Substitutions in a nanobody directed at acylphosphatase

The target was acylphosphatase from Prosthecochloris.

Target sequence: MNRQLRLFVEGKVQGVGYRMFIYRQALLLDLEGYVRNLPDGRVEIFATGEDETLEKLVNMARKGPPAAKVSSLSRNEEHYTGRFGGFRVEA

Starting nanobody, numbered sequentially: EVQLVESGGGLVQAGESLRLSCAASGSLYGVYYSGWYRQPPGKQREGVAAIESSGYQIYAESVKGRFAISKANAKNTVYLQMNSLRPEDTAVYYCKVRTPSAAYWGQGTQVTVSS

In silico complex, binder last:
Amino acid sequence: MNRQLRLFVEGKVQGVGYRMFIYRQALLLDLEGYVRNLPDGRVEIFATGEDETLEKLVNMARKGPPAAKVSSLSRNEEHYTGRFGGFRVEA
Amino acid sequence: EVQLVESGGGLVQAGESLRLSCAASGSLYGVYYSGWYRQPPGKQREGVAAIESSGYQIYAESVKGRFAISKANAKNTVYLQMNSLRPEDTAVYYCKVRTPSAAYWGQGTQVTVSS
Repeated sequence: MNRQLRLFVEGKVQGVGYRMFIYRQALLLDLEGYVRNLPDGRVEIFATGEDETLEKLVNMARKGPPAAKVSSLSRNEEHYTGRFGGFRVEA
Repeated sequence: EVQLVESGGGLVQAGESLRLSCAASGSLYGVYYSGWYRQPPGKQREGVAAIESSGYQIYAESVKGRFAISKANAKNTVYLQMNSLRPEDTAVYYCKVRTPSAAYWGQGTQVTVSS
């Protein structure tokens, strides 16, 4: 069953390769959506795909790349599928 | 619109190599990435390797150092070189191509690695 998640990630997560890390994990997981930096220092991840596969992305988002320090991750579930176009890094 | 045909699978012994090919019958214009996914017996399909339009290569941890993805743009073909094969690499291997509007999948090719 396909689901749709919106994640907000706090910590040392901007300027540390976090968005590219998420993007490449999403490619291997065959997920769609986007990742972007927010003006308040958080990272937003929007993802759609298989439920079990989305949980794998959440686990990777909690870890982040070596230079990142994730202090918290919040998640909101949304009830319709995302847009086409694969997975993108947004500004 | 894009049809993908995998080839190169087969039965091999552990330690041997195989090269998979994925030939596209339609235009690959606008492709974001192409890649290989596999489904081991009784398990969920998993990503193996991907190559971005830029040429950047991404590998699952379990295959790093053994597998290599490449592409020949003039032939509309993506390759997966699989070296040092192990029994746990046994799976149906699927090619995928991602455009802005859709993902396209091949029918799969069986790789069986005996000990």

All structures and binding effects described here were computed, not measured.

The first round introduced Y33T/R98G, which was inferior to the starting design by the score. In CDR1, threonine still lay against target L27, as tyrosine had, while glycine in CDR3 gave up the arginine's faint contact with target G85 and G86. Either loss of bulk could have been responsible.

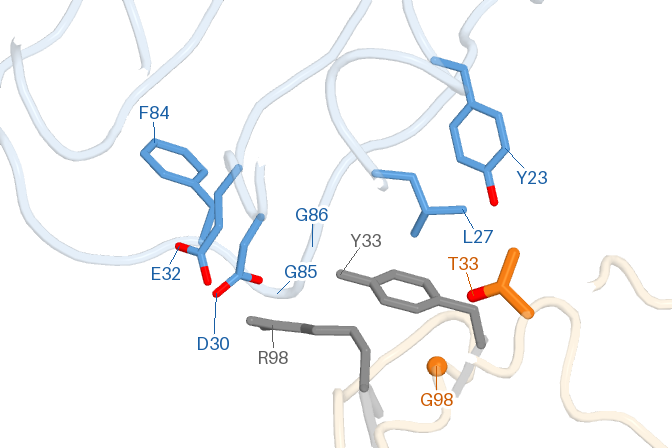
Y33T/R98G near target L27, G85 and G86, with old side chains gray, new ones orange and target residues blue. The close-ups each come from a single predicted structure, whose polar contacts are dashed; a bond that most other predictions lack is treated as absent in the text.

With I58D/K96A, the modelled interface deteriorated sharply, and no reliable pose emerged. I58 in CDR2 had rested on target R24 and L28, and K96 in CDR3 had formed a salt bridge with target D30. The pair thus removed both a hydrophobic contact and a charge pairing.

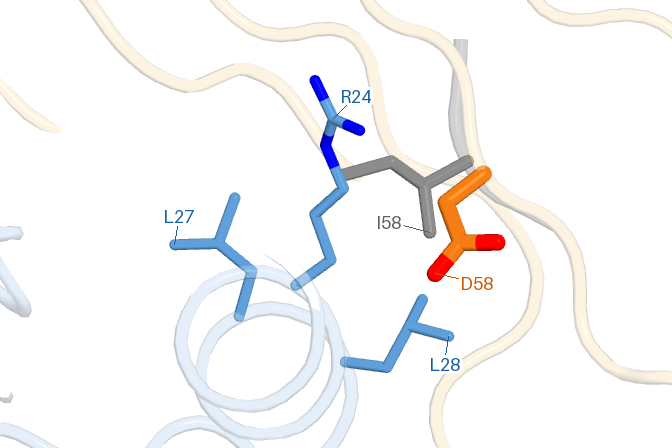
I58D overlaid on the earlier pose, beside target R24, L27 and L28.

Y56E/R98Q proved superior by the score and became the incumbent. In CDR2, position 56 went from packing against target R24 to forming a salt bridge with it, a role that binder E52 gave up. Q98 settled against target G86, binder Y32 reached target R88, and framework Q44 hydrogen-bonded to target E50. Neither substitution was tested alone.

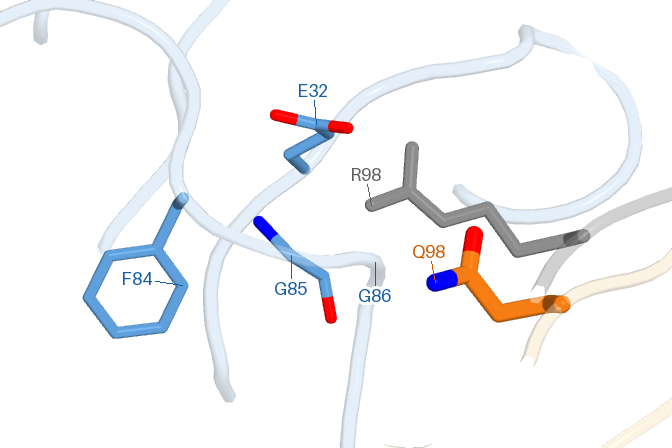
R98Q beside target E32, G85 and G86.

Y33K caused the modelled interface to deteriorate severely. The tyrosine ring had covered target L27, whereas the lysine variant could not be placed with confidence. A flexible, charged side chain was probably a poor partner for this leucine.

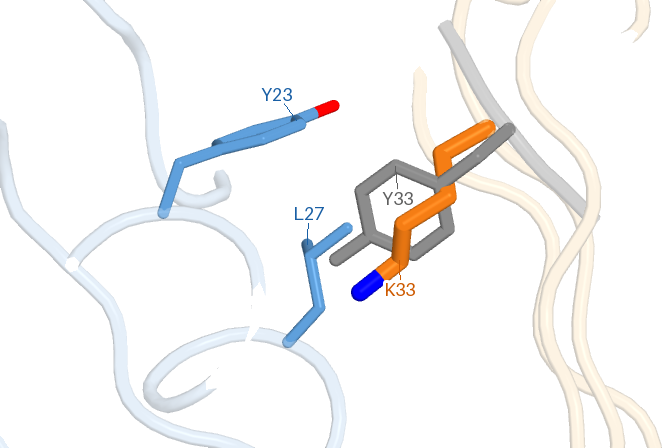
Y33K beside target Y23 and L27.

Y32L/Q98R left the score essentially unchanged, and the incumbent was retained. In CDR1, leucine lost the tyrosine's packing and hydrogen bond with target R88 and only grazed target G85. R98 gained a salt bridge with target E32 but also approached the like-charged target R83, so gains and losses may have cancelled.

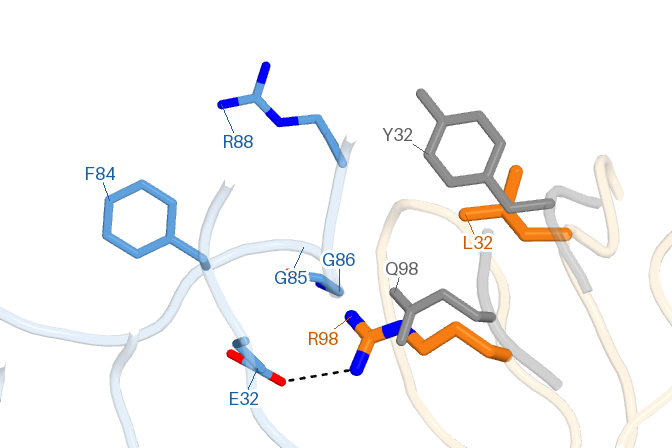
Y32L/Q98R beside target E32, G85, G86 and R88.

The Y33G/I58V variant was far inferior by the score. Valine still met target R24 and L28, but glycine left target L27 almost uncovered. Binder E52 recovered its salt bridge with target R24, while other contacts disappeared, including a backbone hydrogen bond between framework G47 and target L28. Reduced hydrophobic burial was a plausible cause.

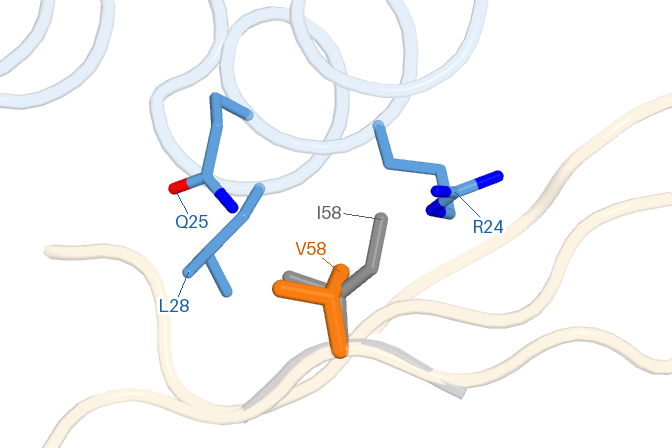
I58V near target R24 and L28, with the old binder overlaid on the new pose.

After E56M/Q98S, the modelled interface deteriorated. Methionine lay against target M20 and Y23 instead of pairing with R24, and serine traded packing on target G86 for a hydrogen bond to the G85 backbone. The new contacts apparently did not repay the loss of the old ones.

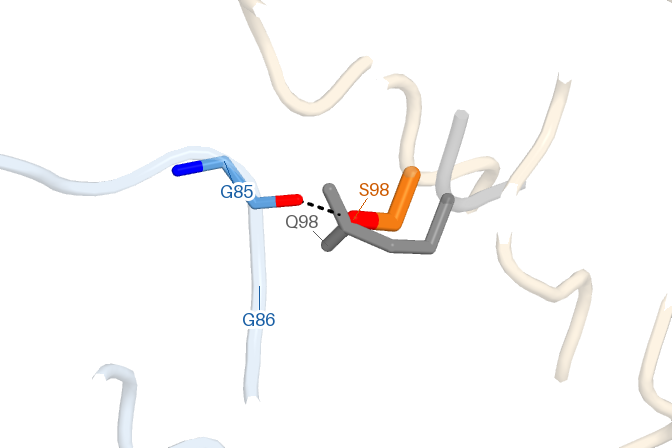
Q98S beside target G85 and G86.

E52Y, in CDR2, was markedly inferior by the score. The glutamate had been lying against target Y23, and with tyrosine in its place no dependable pose was found. The ring may have been too large for the space beside the target helix.

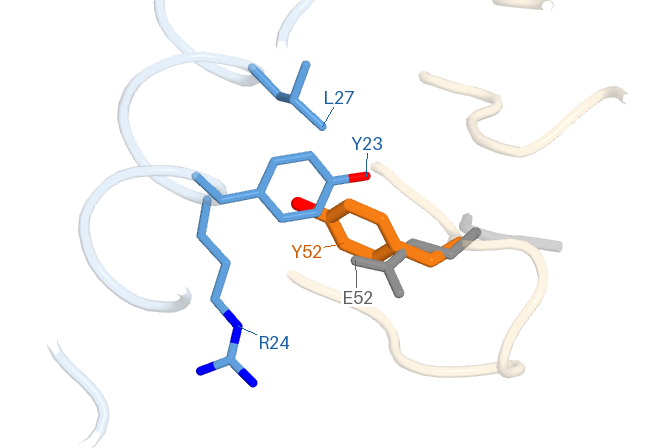
E52Y beside target Y23, R24 and L27.

With E52I, the modelled interface improved, and this variant became the incumbent. Isoleucine kept the contact with target Y23, although binder Q44 lost its hydrogen bond to target E50. With binder E56 now pairing with target R24, a compact nonpolar residue probably suited the aromatic neighbour better than an unpaired carboxylate did.

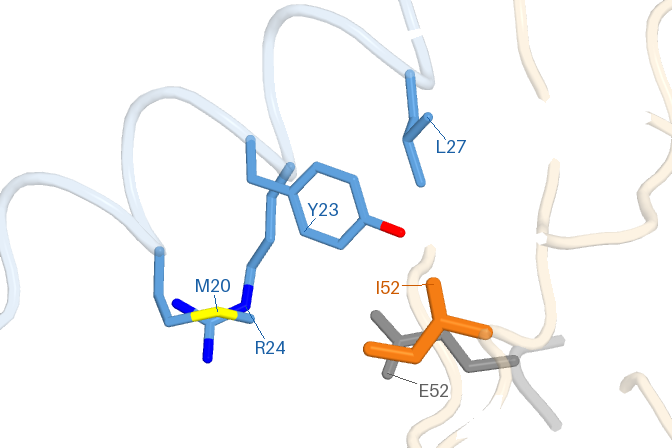
E52I beside target M20, Y23, R24 and L27.

Y32N/Y33V was inferior to this incumbent by the score. Asparagine did not maintain the tyrosine's contact with target R88, while valine still touched target L27. Removing two adjacent rings probably left CDR1 with less surface to bury.

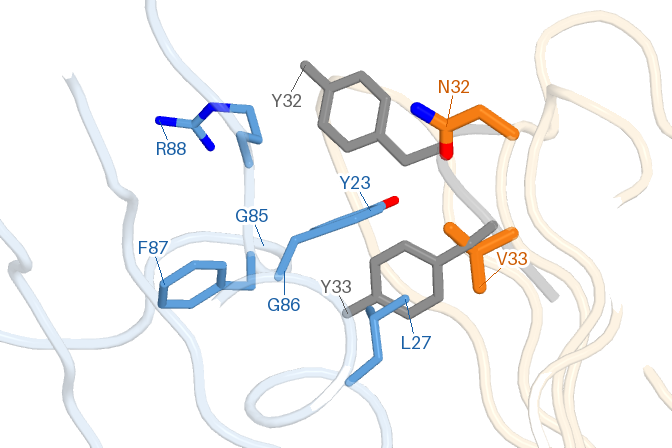
Y32N/Y33V near target Y23, L27 and R88.

Under K96H, the modelled interface deteriorated drastically, leaving no credible pose. Histidine is shorter than lysine and mostly neutral, so it was unlikely to sustain the salt bridge with target D30. As a lone substitution, it gave the clearest evidence for the importance of this lysine.

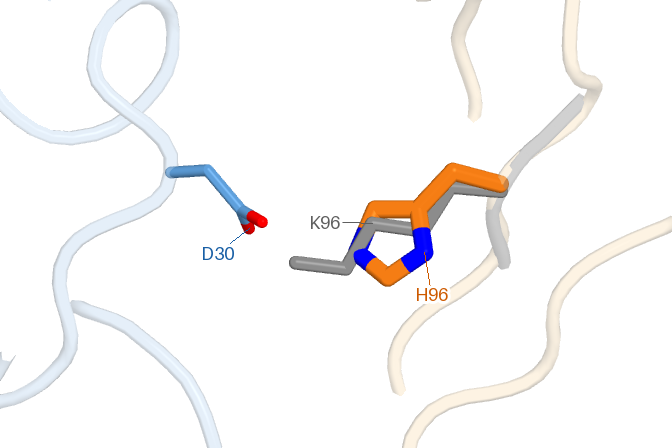
K96H overlaid on the earlier pose, beside target D30.

I58K/Q98Y was also far inferior by the score and could not be positioned reliably. It put a positive charge where isoleucine had met target L28 and the positive R24, and a bulky ring where glutamine had met target G86. Repulsion or crowding could have contributed.

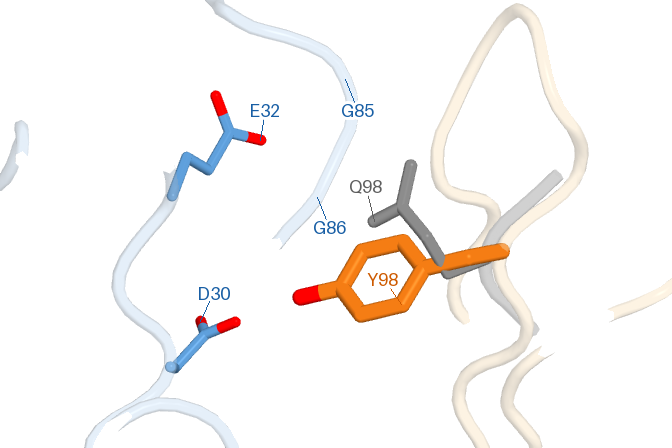
Q98Y overlaid on the earlier pose, near target E32, G85 and G86.

Y32L/T99P improved the modelled interface and was carried forward. This time leucine preserved the packing on target R88, and proline in CDR3, like threonine, only brushed target G85. New hydrogen bonds joined binder Y33 to the target F87 backbone, the binder P100 backbone to target R88, and binder Q44 to target E52. Proline may have stiffened the loop favorably, but its effect was not isolated.

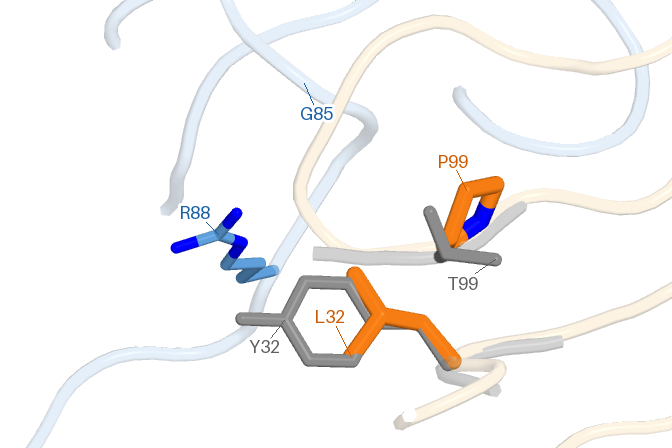
Y32L/T99P beside target G85 and R88.

By the score, I58Q/P99Y was greatly inferior, and its pose was uncertain. A polar amide replaced the isoleucine lying on target R24 and L28, and tyrosine replaced the proline near target G85. Either poorer hydrophobic packing or an altered loop could have explained the result.

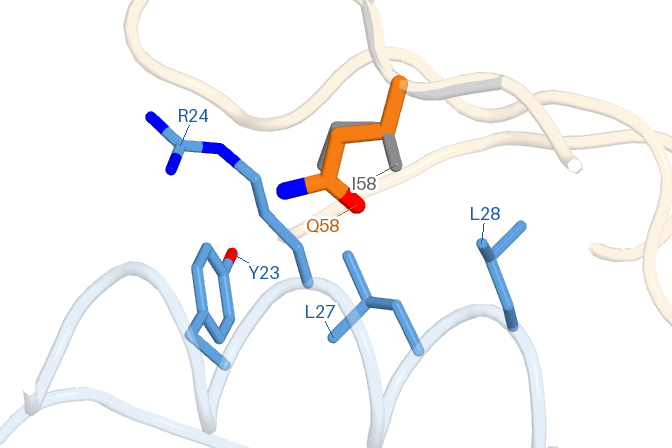
I58Q overlaid on the earlier pose, beside target R24, L27 and L28.

The modelled interface deteriorated with Y33F/P99F. F33 stayed on target L27 but lacked the hydroxyl that had bonded to the target F87 backbone, and F99 found no lasting contact. Binder L32 and Q98 also lost their packing on target R88 and G86, suggesting a looser fit along this edge.

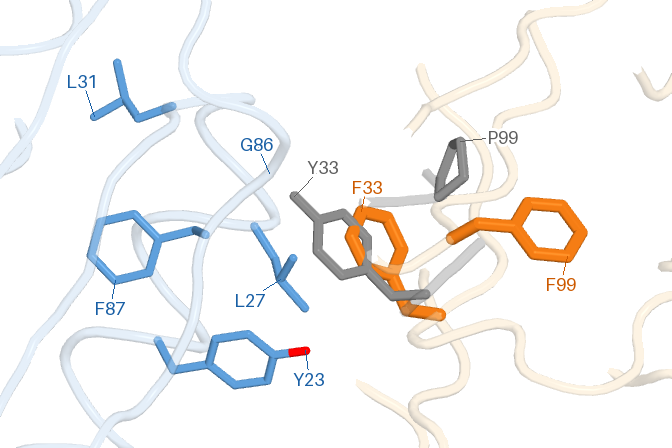
Y33F/P99F near target L27, G86 and F87.

E56P/Y59W was inferior by the score. Proline abolished the salt bridge with target R24, while position 59 in CDR2 remained in only marginal contact with target L28. Binder L32 also left target R88. The missing charge pair was a likely, though unproven, cause.

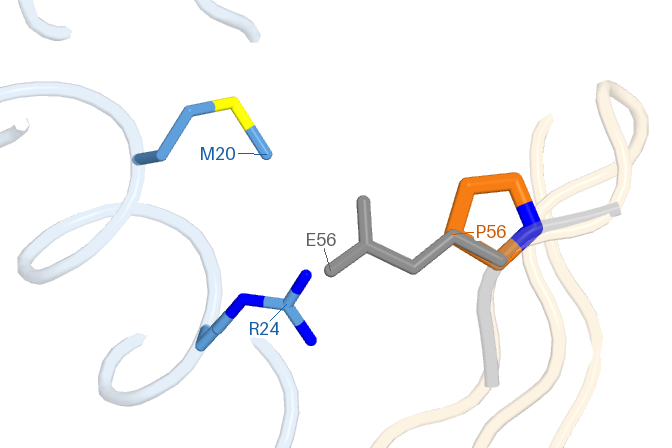
E56P beside target M20 and R24.

Y33W/I58F made the modelled interface deteriorate steeply. Tryptophan kept the contact with target L27 but lost the hydrogen bond to F87, and phenylalanine lay on target Y23, R24 and L27 rather than R24 and L28. Binder L32 and P100 both lost hold of target R88, so the larger rings may have displaced the nanobody.

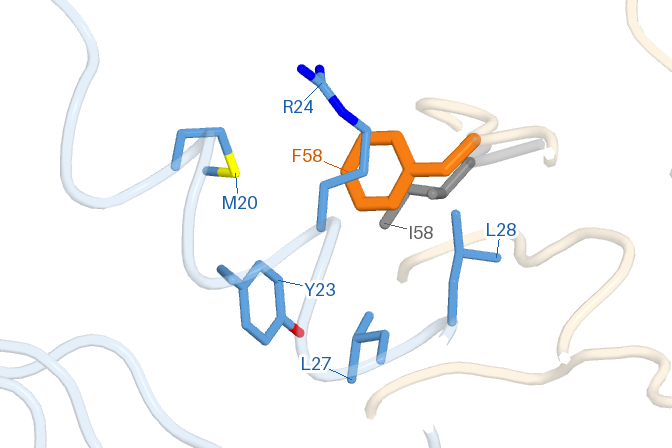
I58F beside target Y23, R24, L27 and L28.

I58S was far inferior by the score. Serine still touched target R24 and L28, and binder A50 now met target L27, but the contacts with target R88 and the hydrogen bond to target E52 vanished. A small polar residue probably could not fill the space that isoleucine had occupied.

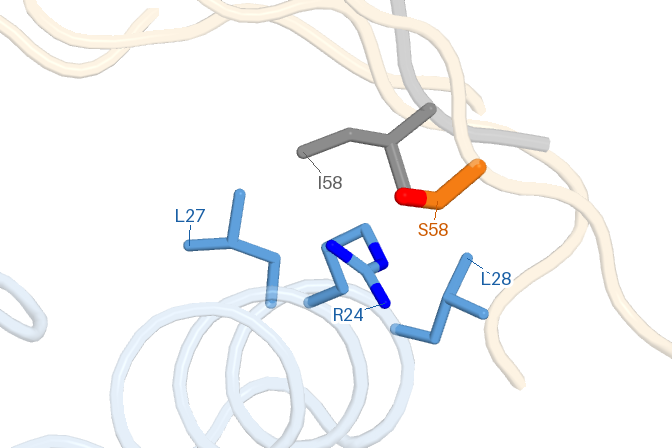
I58S beside target R24, L27 and L28.

The best design overall carried Y32L/E52I/Y56E/R98Q/T99P. It was far superior to the starting nanobody by the score, and its interface was predicted with confidence.

Final sequence: EVQLVESGGGLVQAGESLRLSCAASGSLYGVLYSGWYRQPPGKQREGVAAIISSGEQIYAESVKGRFAISKANAKNTVYLQMNSLRPEDTAVYYCKVQPPSAAYWGQGTQVTVSS

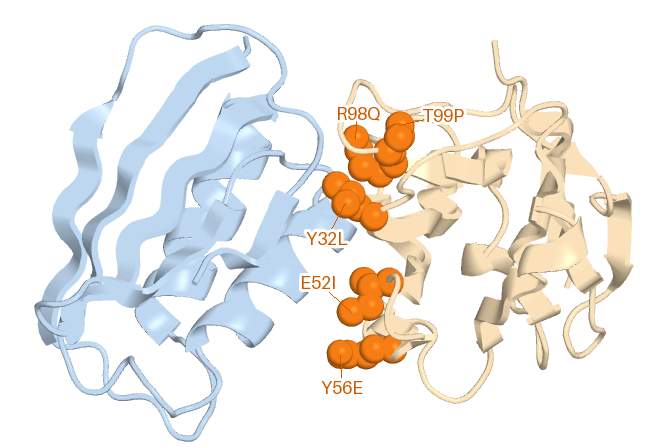
The whole final complex, with the target pale blue, the binder pale orange and side chains that differ from the start as orange spheres.

For this target, the predictions favored close-fitting side chains over the helix bearing Y23, R24, L27 and L28. On the binder, this meant isoleucine at 52 against target Y23, isoleucine at 58 against target R24 and L28, and tyrosine at 33, which covered target L27 and hydrogen-bonded to the F87 backbone. They also favored complementary charges, with lysine at 96 for target D30 and glutamate at 56 for target R24. In the framework, Y37, R45 and W105 surrounded target D30, and Y37 and G47 bonded to the helix backbone. Binder L32, Q98 and P99 suited the edge running from target G85 to R88, although each was introduced alongside another substitution.

The predictions argued most directly against lysine at 33, tyrosine at 52, serine at 58 and histidine at 96. More broadly, every variant that replaced Y33, I58 or K96 was inferior by the score, as were those that removed the glutamate at 56 or put an aromatic ring at 99, though many of these carried a second change.